Designing a minibinder for a PqqD family chaperone

Our target is a PqqD family chaperone from lasso peptide biosynthesis. The site spans a set of strands, their connecting loops and a neighboring helical surface.

Here is the target sequence: MSESSIFLTDVIAQDQGIVASDMAGEKVMLSVERGKYYNLGKTGGVIWDLIQSPVSVAGVIELLTDRYSVDRETCEQDVLPFLEKLRADGLIIVKAR

We start from a 63-residue binder, a long loop followed by two helices: QERLDFRELEPGSIDNEDGFLDFLRESVERLRAAGYSPEARERARSRVVAERRAEQRKLAARQ

Predicted structure:
Amino acid sequence: MSESSIFLTDVIAQDQGIVASDMAGEKVMLSVERGKYYNLGKTGGVIWDLIQSPVSVAGVIELLTDRYSVDRETCEQDVLPFLEKLRADGLIIVKAR
Amino acid sequence: QERLDFRELEPGSIDNEDGFLDFLRESVERLRAAGYSPEARERARSRVVAERRAEQRKLAARQ
């Protein structure tokens, strides 16, 4: 379980059973299966919206570095752990290329 | 300003109780629209409320 990693080539999307709301610019979500709620914040909310439809992890990184002044390596280092937390809590679907 | 700080994903607090109750009300309605039974919606609601109370206790302990 914890040894699984998300790779840049993986395709990710929002899982089912999660409802989300924008609260003061932050994304707040409820997961039916987990019985939990999550505040992804503003930046996490941007990522959540980007994965409404399936998109590769590399694609997400590219979109973020294209829109913001952030270098690719820093973006990858920050985004991958965030996606791993979403996967661990069952919030996203991850499919190997 | 826009920040790309993804280093921590934590259950954030919704700033106030009215905001949380609005979020909860909207969420339950979306579950109803998606076809979840009244029992499933109430179970989800109850578990989320318990989660929020646990978060509030943790935040109070931190200062």
């Amino acid at each position: 379980m914890s040894e699984s990693s998300i790779f840049l080539t993986d395709v990710i999307a929002q899982d089912q059973g999660i409802v989300a709301s924008d609260m003061a610019g932050e994304k707040v979500m409820l997961s039916v299966e987990r019985g939990k709620y999550y505040n992804l914040g503003k930046t996490g909310g941007v990522i959540w919206d980007l994965i409404q439809s399936p998109v590769s992890v590399a694609g997400v990184i590219e979109l973020l570095t294209d829109r913001y002044s952030v270098d690719r390596e820093t973006c990858e280092q920050d985004v991958l752990p965030f996606l791993e937390k979403l996967r661990a809590d069952g919030l996203i679907i991850v499919k190997a290329r | 300003q826009e920040r790309l700080d993804f280093r921590e994903l934590e259950p954030g607090s919704i700033d106030n109780e009215d905001g949380f109750l609005d979020f909860l009300r909207e969420s339950v309605e979306r579950l109803r629209a998606a076809g979840y039974s009244p029992e499933a919606r109430e179970r989800a609601r109850s578990r989320v409320v318990a989660e929020r109370r646990a978060e509030q206790r943790k935040l109070a302990a931190r200062q």

All structures and changes in binding here come from computation, with nothing measured at the bench. Each mutant is made from the baseline, the best binder so far, and compared with it.

We begin with E to F at position 2, and predicted affinity falls sharply. The glutamate, in the opening loop, rests against target Y68, whereas the mutant cannot be placed reliably. An aromatic ring may suit this spot poorly, but the contacts don't explain so large a loss.

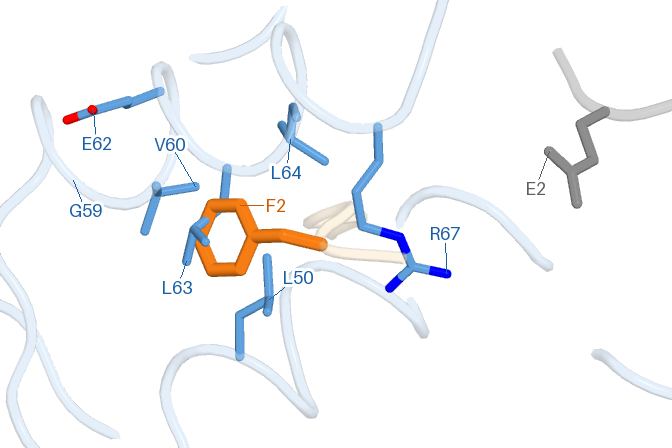
E to F at position 2, overlaid on the earlier pose near target L63, L64 and R67, with the old side chain gray, the new one orange and target residues blue. In every panel, a dashed line is a polar contact in that particular model; the text follows the consensus of the predictions, so the two can differ.

Next we pair E to Y at position 8 with Y to W at position 36. Predicted affinity falls. Position 8 has no lasting contact either way, and both rings at loop position 36 meet target V32. Elsewhere, binder E26 loses a hydrogen bond to target S21, though we can't say which change is responsible.

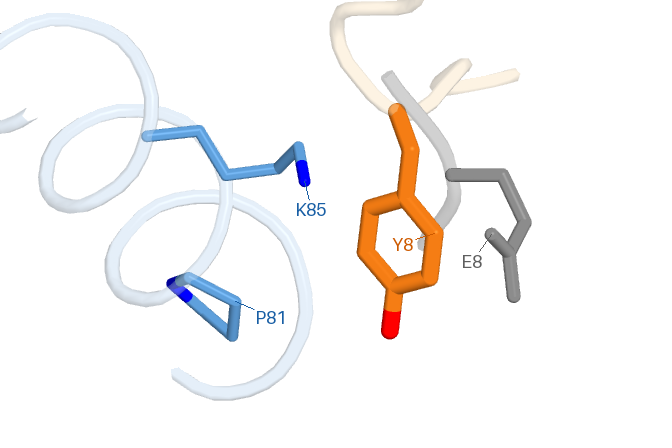
E to Y at position 8, with target P81 and K85.

With L to I at position 9 and G to P at position 19, predicted affinity drops steeply, and no dependable pose emerges. In the baseline, L9 lies against target F82 and G19 grazes target M23. Proline may disturb the first helix, or the branched isoleucine may fit the loop badly.

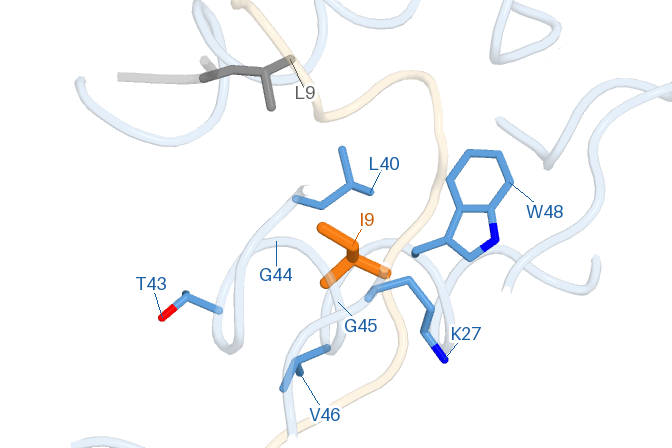
L to I at position 9, overlaid on the earlier pose near target L40, T43 and W48.

Now take S to G at position 13 and E to Q at position 51. Predicted affinity rises. Where serine only brushes target N39, glycine hydrogen-bonds to it through the backbone, and binder G12 gains a backbone bond to target Y37. On the second helix, glutamine keeps the contact with target Y37, bonds to its backbone and also reaches K36. Glycine's flexibility and glutamine's hydrogen-bond donor could each help, and both enter the baseline.

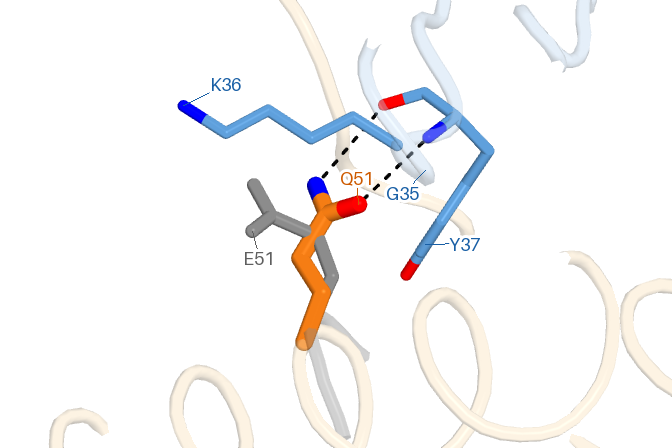
E to Q at position 51, with target G35, K36 and Y37.

E to R at position 26 comes with R to W at position 52, and together they raise predicted affinity. On the first helix, glutamate skims target S21, while arginine skims S21, D22 and M23, perhaps suiting the acidic D22. On the second, tryptophan replaces arginine against target Y37, offering a broad aromatic face. We keep both changes, although binder P11 loses contact with target Y38 and binder R47 loses its bond to target R34.

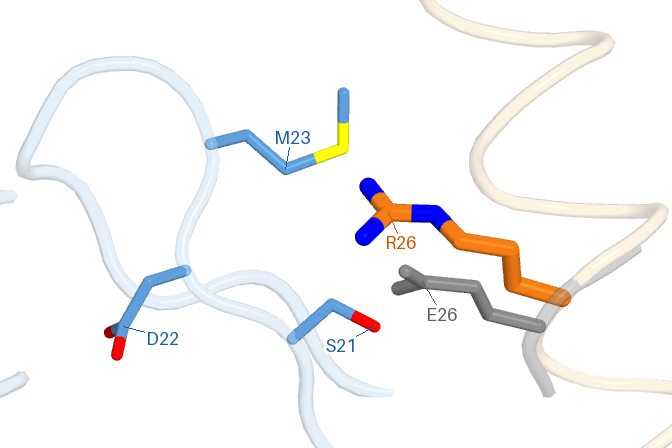
E to R at position 26, with target S21, D22 and M23.

Changing E to P at position 2 and E to S at position 10 leaves predicted affinity about level. Position 2 trades a glancing contact with target S69 for equally faint ones with V70 and T74, and position 10 has no regular partner either way. The baseline stays.

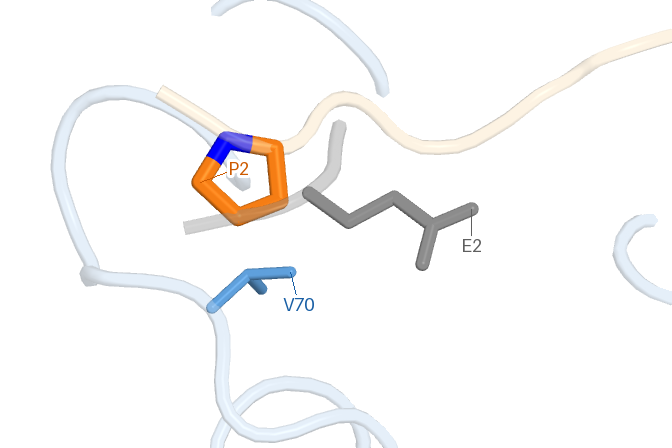
E to P at position 2, with target V70.

What about L to R at position 9 with L to F at position 24? Predicted affinity falls a long way, leaving the pose uncertain. Baseline L9 now sits among target Y38, L40, K85 and L86, largely nonpolar surroundings where a positive charge could be costly. But L24 on the first helix just reaches target L30, and a bulkier ring there might also interfere.

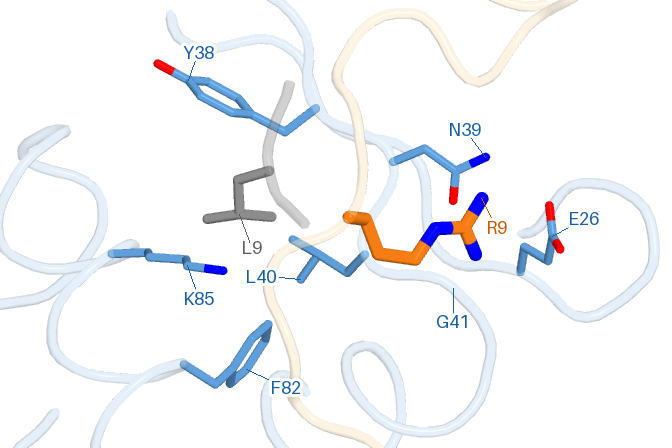
L to R at position 9, overlaid on the earlier pose near target Y38, L40, F82 and K85.

For Q to D at position 1 and L to A at position 4, predicted affinity hardly moves. Either residue at position 1 grazes target S69. Alanine keeps leucine's contact with target Y68 but gives up T43, suggesting that a large side chain is dispensable here.

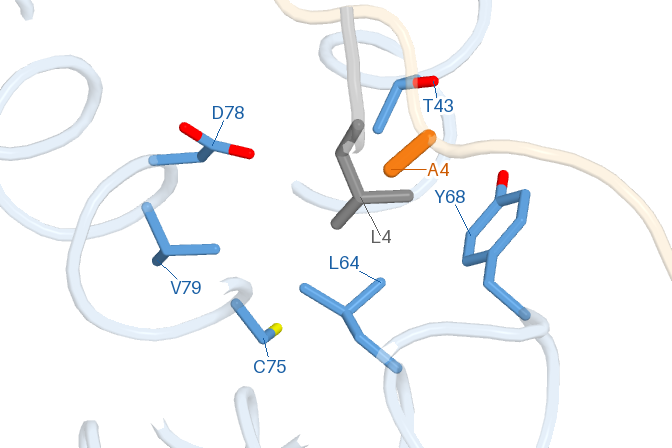
L to A at position 4, with target T43 and Y68.

The next mutant has F to P at position 23 and L to Q at position 31, and predicted affinity plunges. In the baseline's first helix, F23 nestles among target M23, V28, M29, L30 and Y37, while L31 covers target V19 and V32. The mutant has no trustworthy pose, plausibly because it sheds hydrophobic surface and puts proline inside a helix.

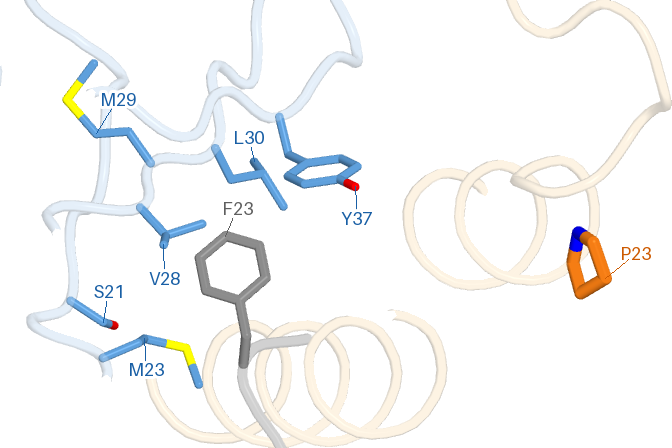
F to P at position 23, overlaid on the earlier pose near target M23, V28, L30 and Y37.

On its own, L to M at position 9 leaves predicted affinity essentially unchanged. Its target partners shift from Y38, L40, K85 and L86 to T43 and F82. The loop seems able to seat a flexible hydrophobic side chain in several ways, and leucine stays.

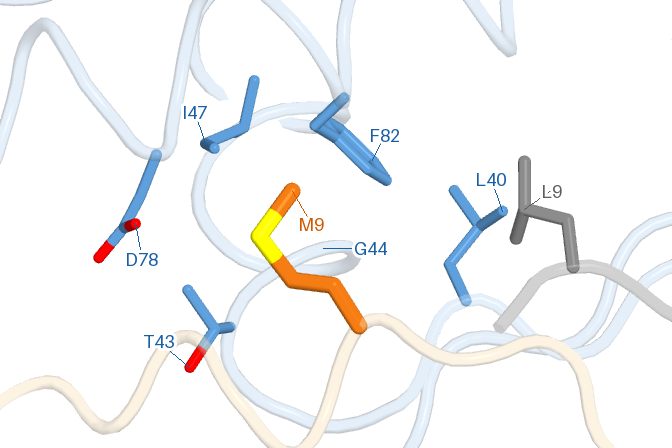
L to M at position 9, with the old binder overlaid on the new pose near target T43 and F82.

When we change G to I at position 19, predicted affinity rises. Glycine scarcely reaches target M23, but isoleucine packs against it, and binder D22 and R26 now do too. Farther off, binder Q1 gains a hydrogen bond to the backbone of target Y68. Covering the methionine, and perhaps steadying the first helix, could explain the gain. This becomes the baseline.

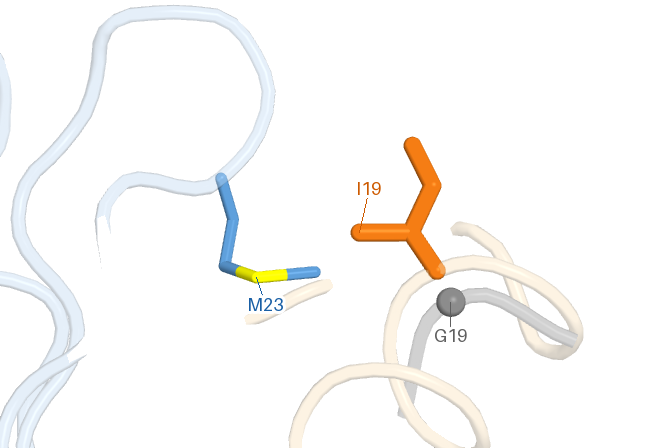
G to I at position 19, with target M23.

Then come E to M at position 8 and F to Y at position 23, with a large fall in predicted affinity. Position 8 still has no stable partner. Tyrosine keeps target M23, V28 and Y37 and adds S21, but exchanges packing on M29 and L30 for hydrogen bonds to their backbone. A hydroxyl may be unwelcome in this greasy patch, though contacts along the opening loop also shift, and neither change is tested alone.

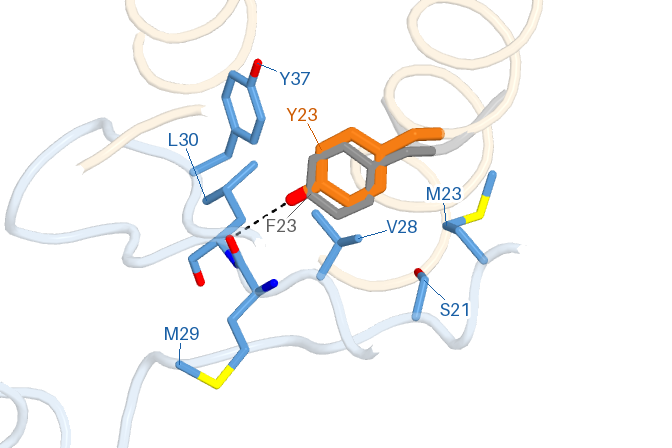
F to Y at position 23, with target S21, M23, V28, M29, L30 and Y37.

We combine E to F at position 8 with P to E at position 11, and predicted affinity holds steady. Position 8 picks up a faint contact with target F82. Position 11, previously brushing target N39 and K85, now puts a negative charge near target D89. Binder Q1 lets go of target R67 and Y68, with no evident net cost.

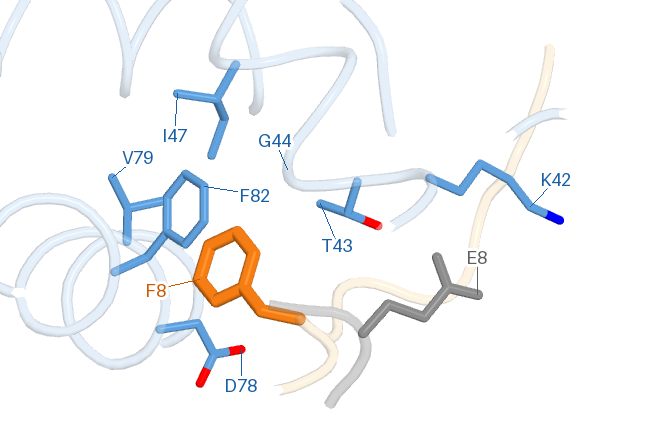
E to F at position 8, with target T43, D78 and F82.

R to P at position 3 makes little difference to predicted affinity. Both residues merely skim target S69. Binder L9 loses target I47 and binder E10 loses a salt bridge to target K85, so those contacts appear expendable.

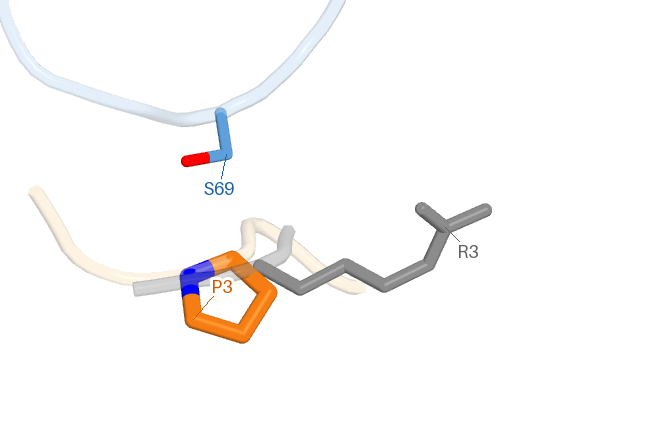
R to P at position 3, with target S69.

On the second helix, R to D at position 47 and V to L at position 48 send predicted affinity far down, with no convincing pose. Baseline R47 bonds to the backbone of target R34 and lies on G35, while V48 fits against target L30, K36 and Y37. Aspartate's side chain cannot donate that bond, and leucine may be too large; either could matter.

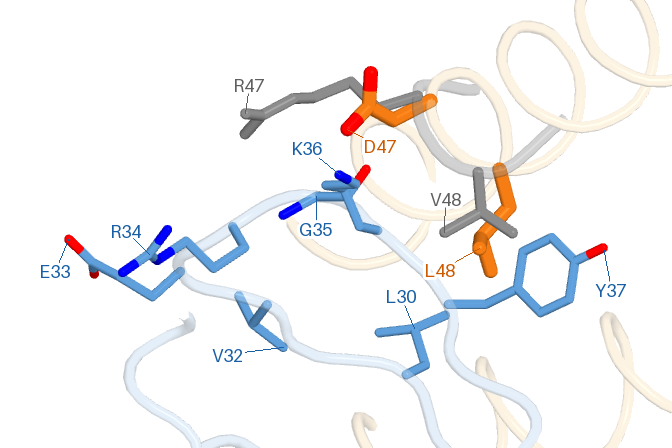
R to D at position 47 and V to L at position 48, overlaid on the earlier pose near target L30, R34 and Y37.

R to P at position 3 returns alongside E to S at position 10, and predicted affinity stays much the same. Proline again skims target S69, and serine swaps the salt bridge with target K85 for a light touch on N39. Binder L9 loses target I47, and binder G12 its backbone bond to target N39, suggesting a forgiving loop.

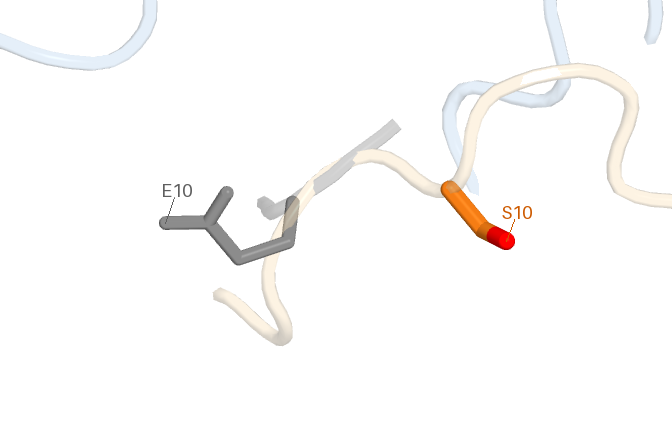
E to S at position 10, with the old binder overlaid on the new pose.

With F to R at position 6 and E to S at position 10, predicted affinity is roughly flat. Phenylalanine contacts target V70, C75, D78 and V79, and arginine keeps only D78. Serine again gives up the salt bridge, and binder D5, L9 and R47 also lose contacts. Binder L4 moves onto target V70 and C75, which may compensate.

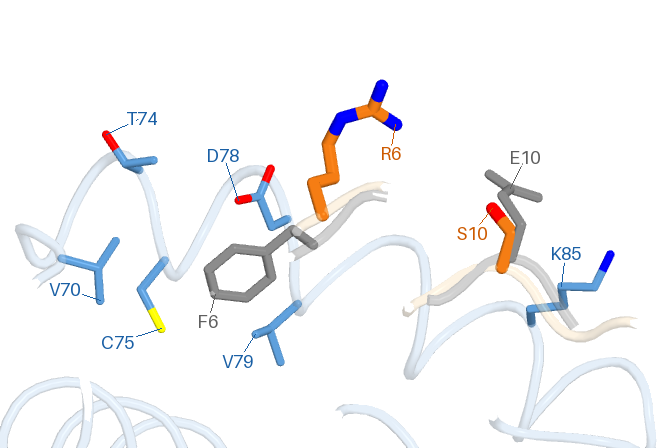
F to R at position 6 and E to S at position 10, with target V70, C75, D78 and K85.

Now we change F to K at position 23 and R to K at position 30. Predicted affinity falls heavily, and the binder has no reliable placement. Lysine would bring charge into the hydrophobic patch that F23 fills. At position 30, it may not reproduce arginine's packing on target V19 and hydrogen bonds to S21 and the A20 backbone.

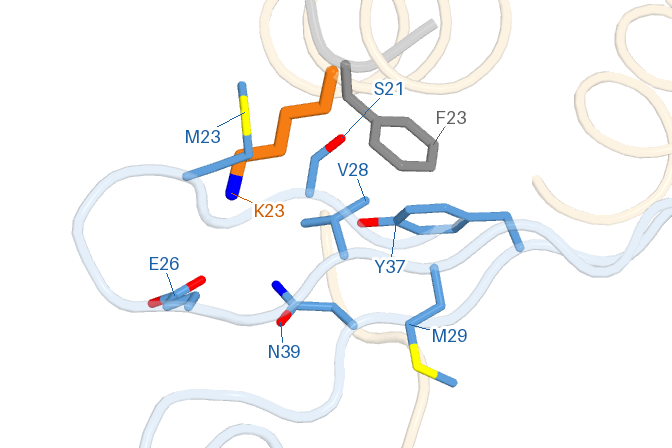
F to K at position 23, with target M23, V28, M29 and Y37.

The best design therefore carries S to G at position 13, G to I at 19, E to R at 26, E to Q at 51 and R to W at 52. Its interface is confidently modelled, and its predicted affinity is far above the starting design's.

Here is its sequence: QERLDFRELEPGGIDNEDIFLDFLRRSVERLRAAGYSPEARERARSRVVAQWRAEQRKLAARQ

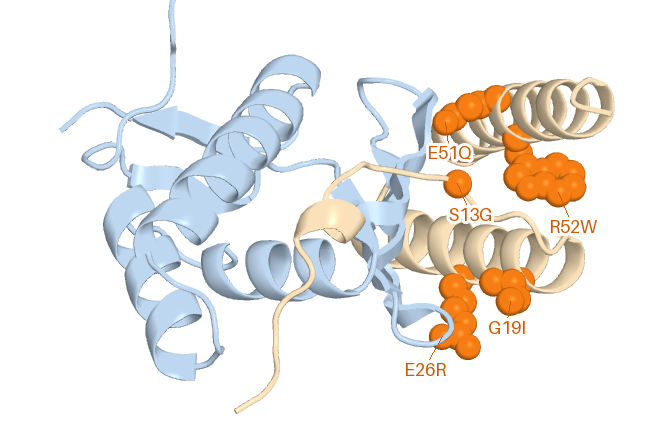
The final complex, with the target pale blue, the binder pale orange and side chains that differ from the start as orange spheres.

So what does this target want? The predictions favor hydrophobic cover for its strands: binder F23 in the patch around target V28 and L30, and binder I19 on target M23, the one gain traced to a single change. Around target Y37 and N39, they favor flexible G13 with hydrogen-bonding Q51, and aromatic W52 paired with R26 over by target M23. Binder R30 and R47 supply bonds to the target backbone, while L31 and V48 add nonpolar packing, though the evidence for these four comes from paired changes.

The opening loop tolerates more, but the predictions favor keeping leucine or methionine at position 9 and avoiding phenylalanine at 2. With the same caution about pairs, they argue against proline in the first helix and against a hydroxyl or a positive charge at position 23.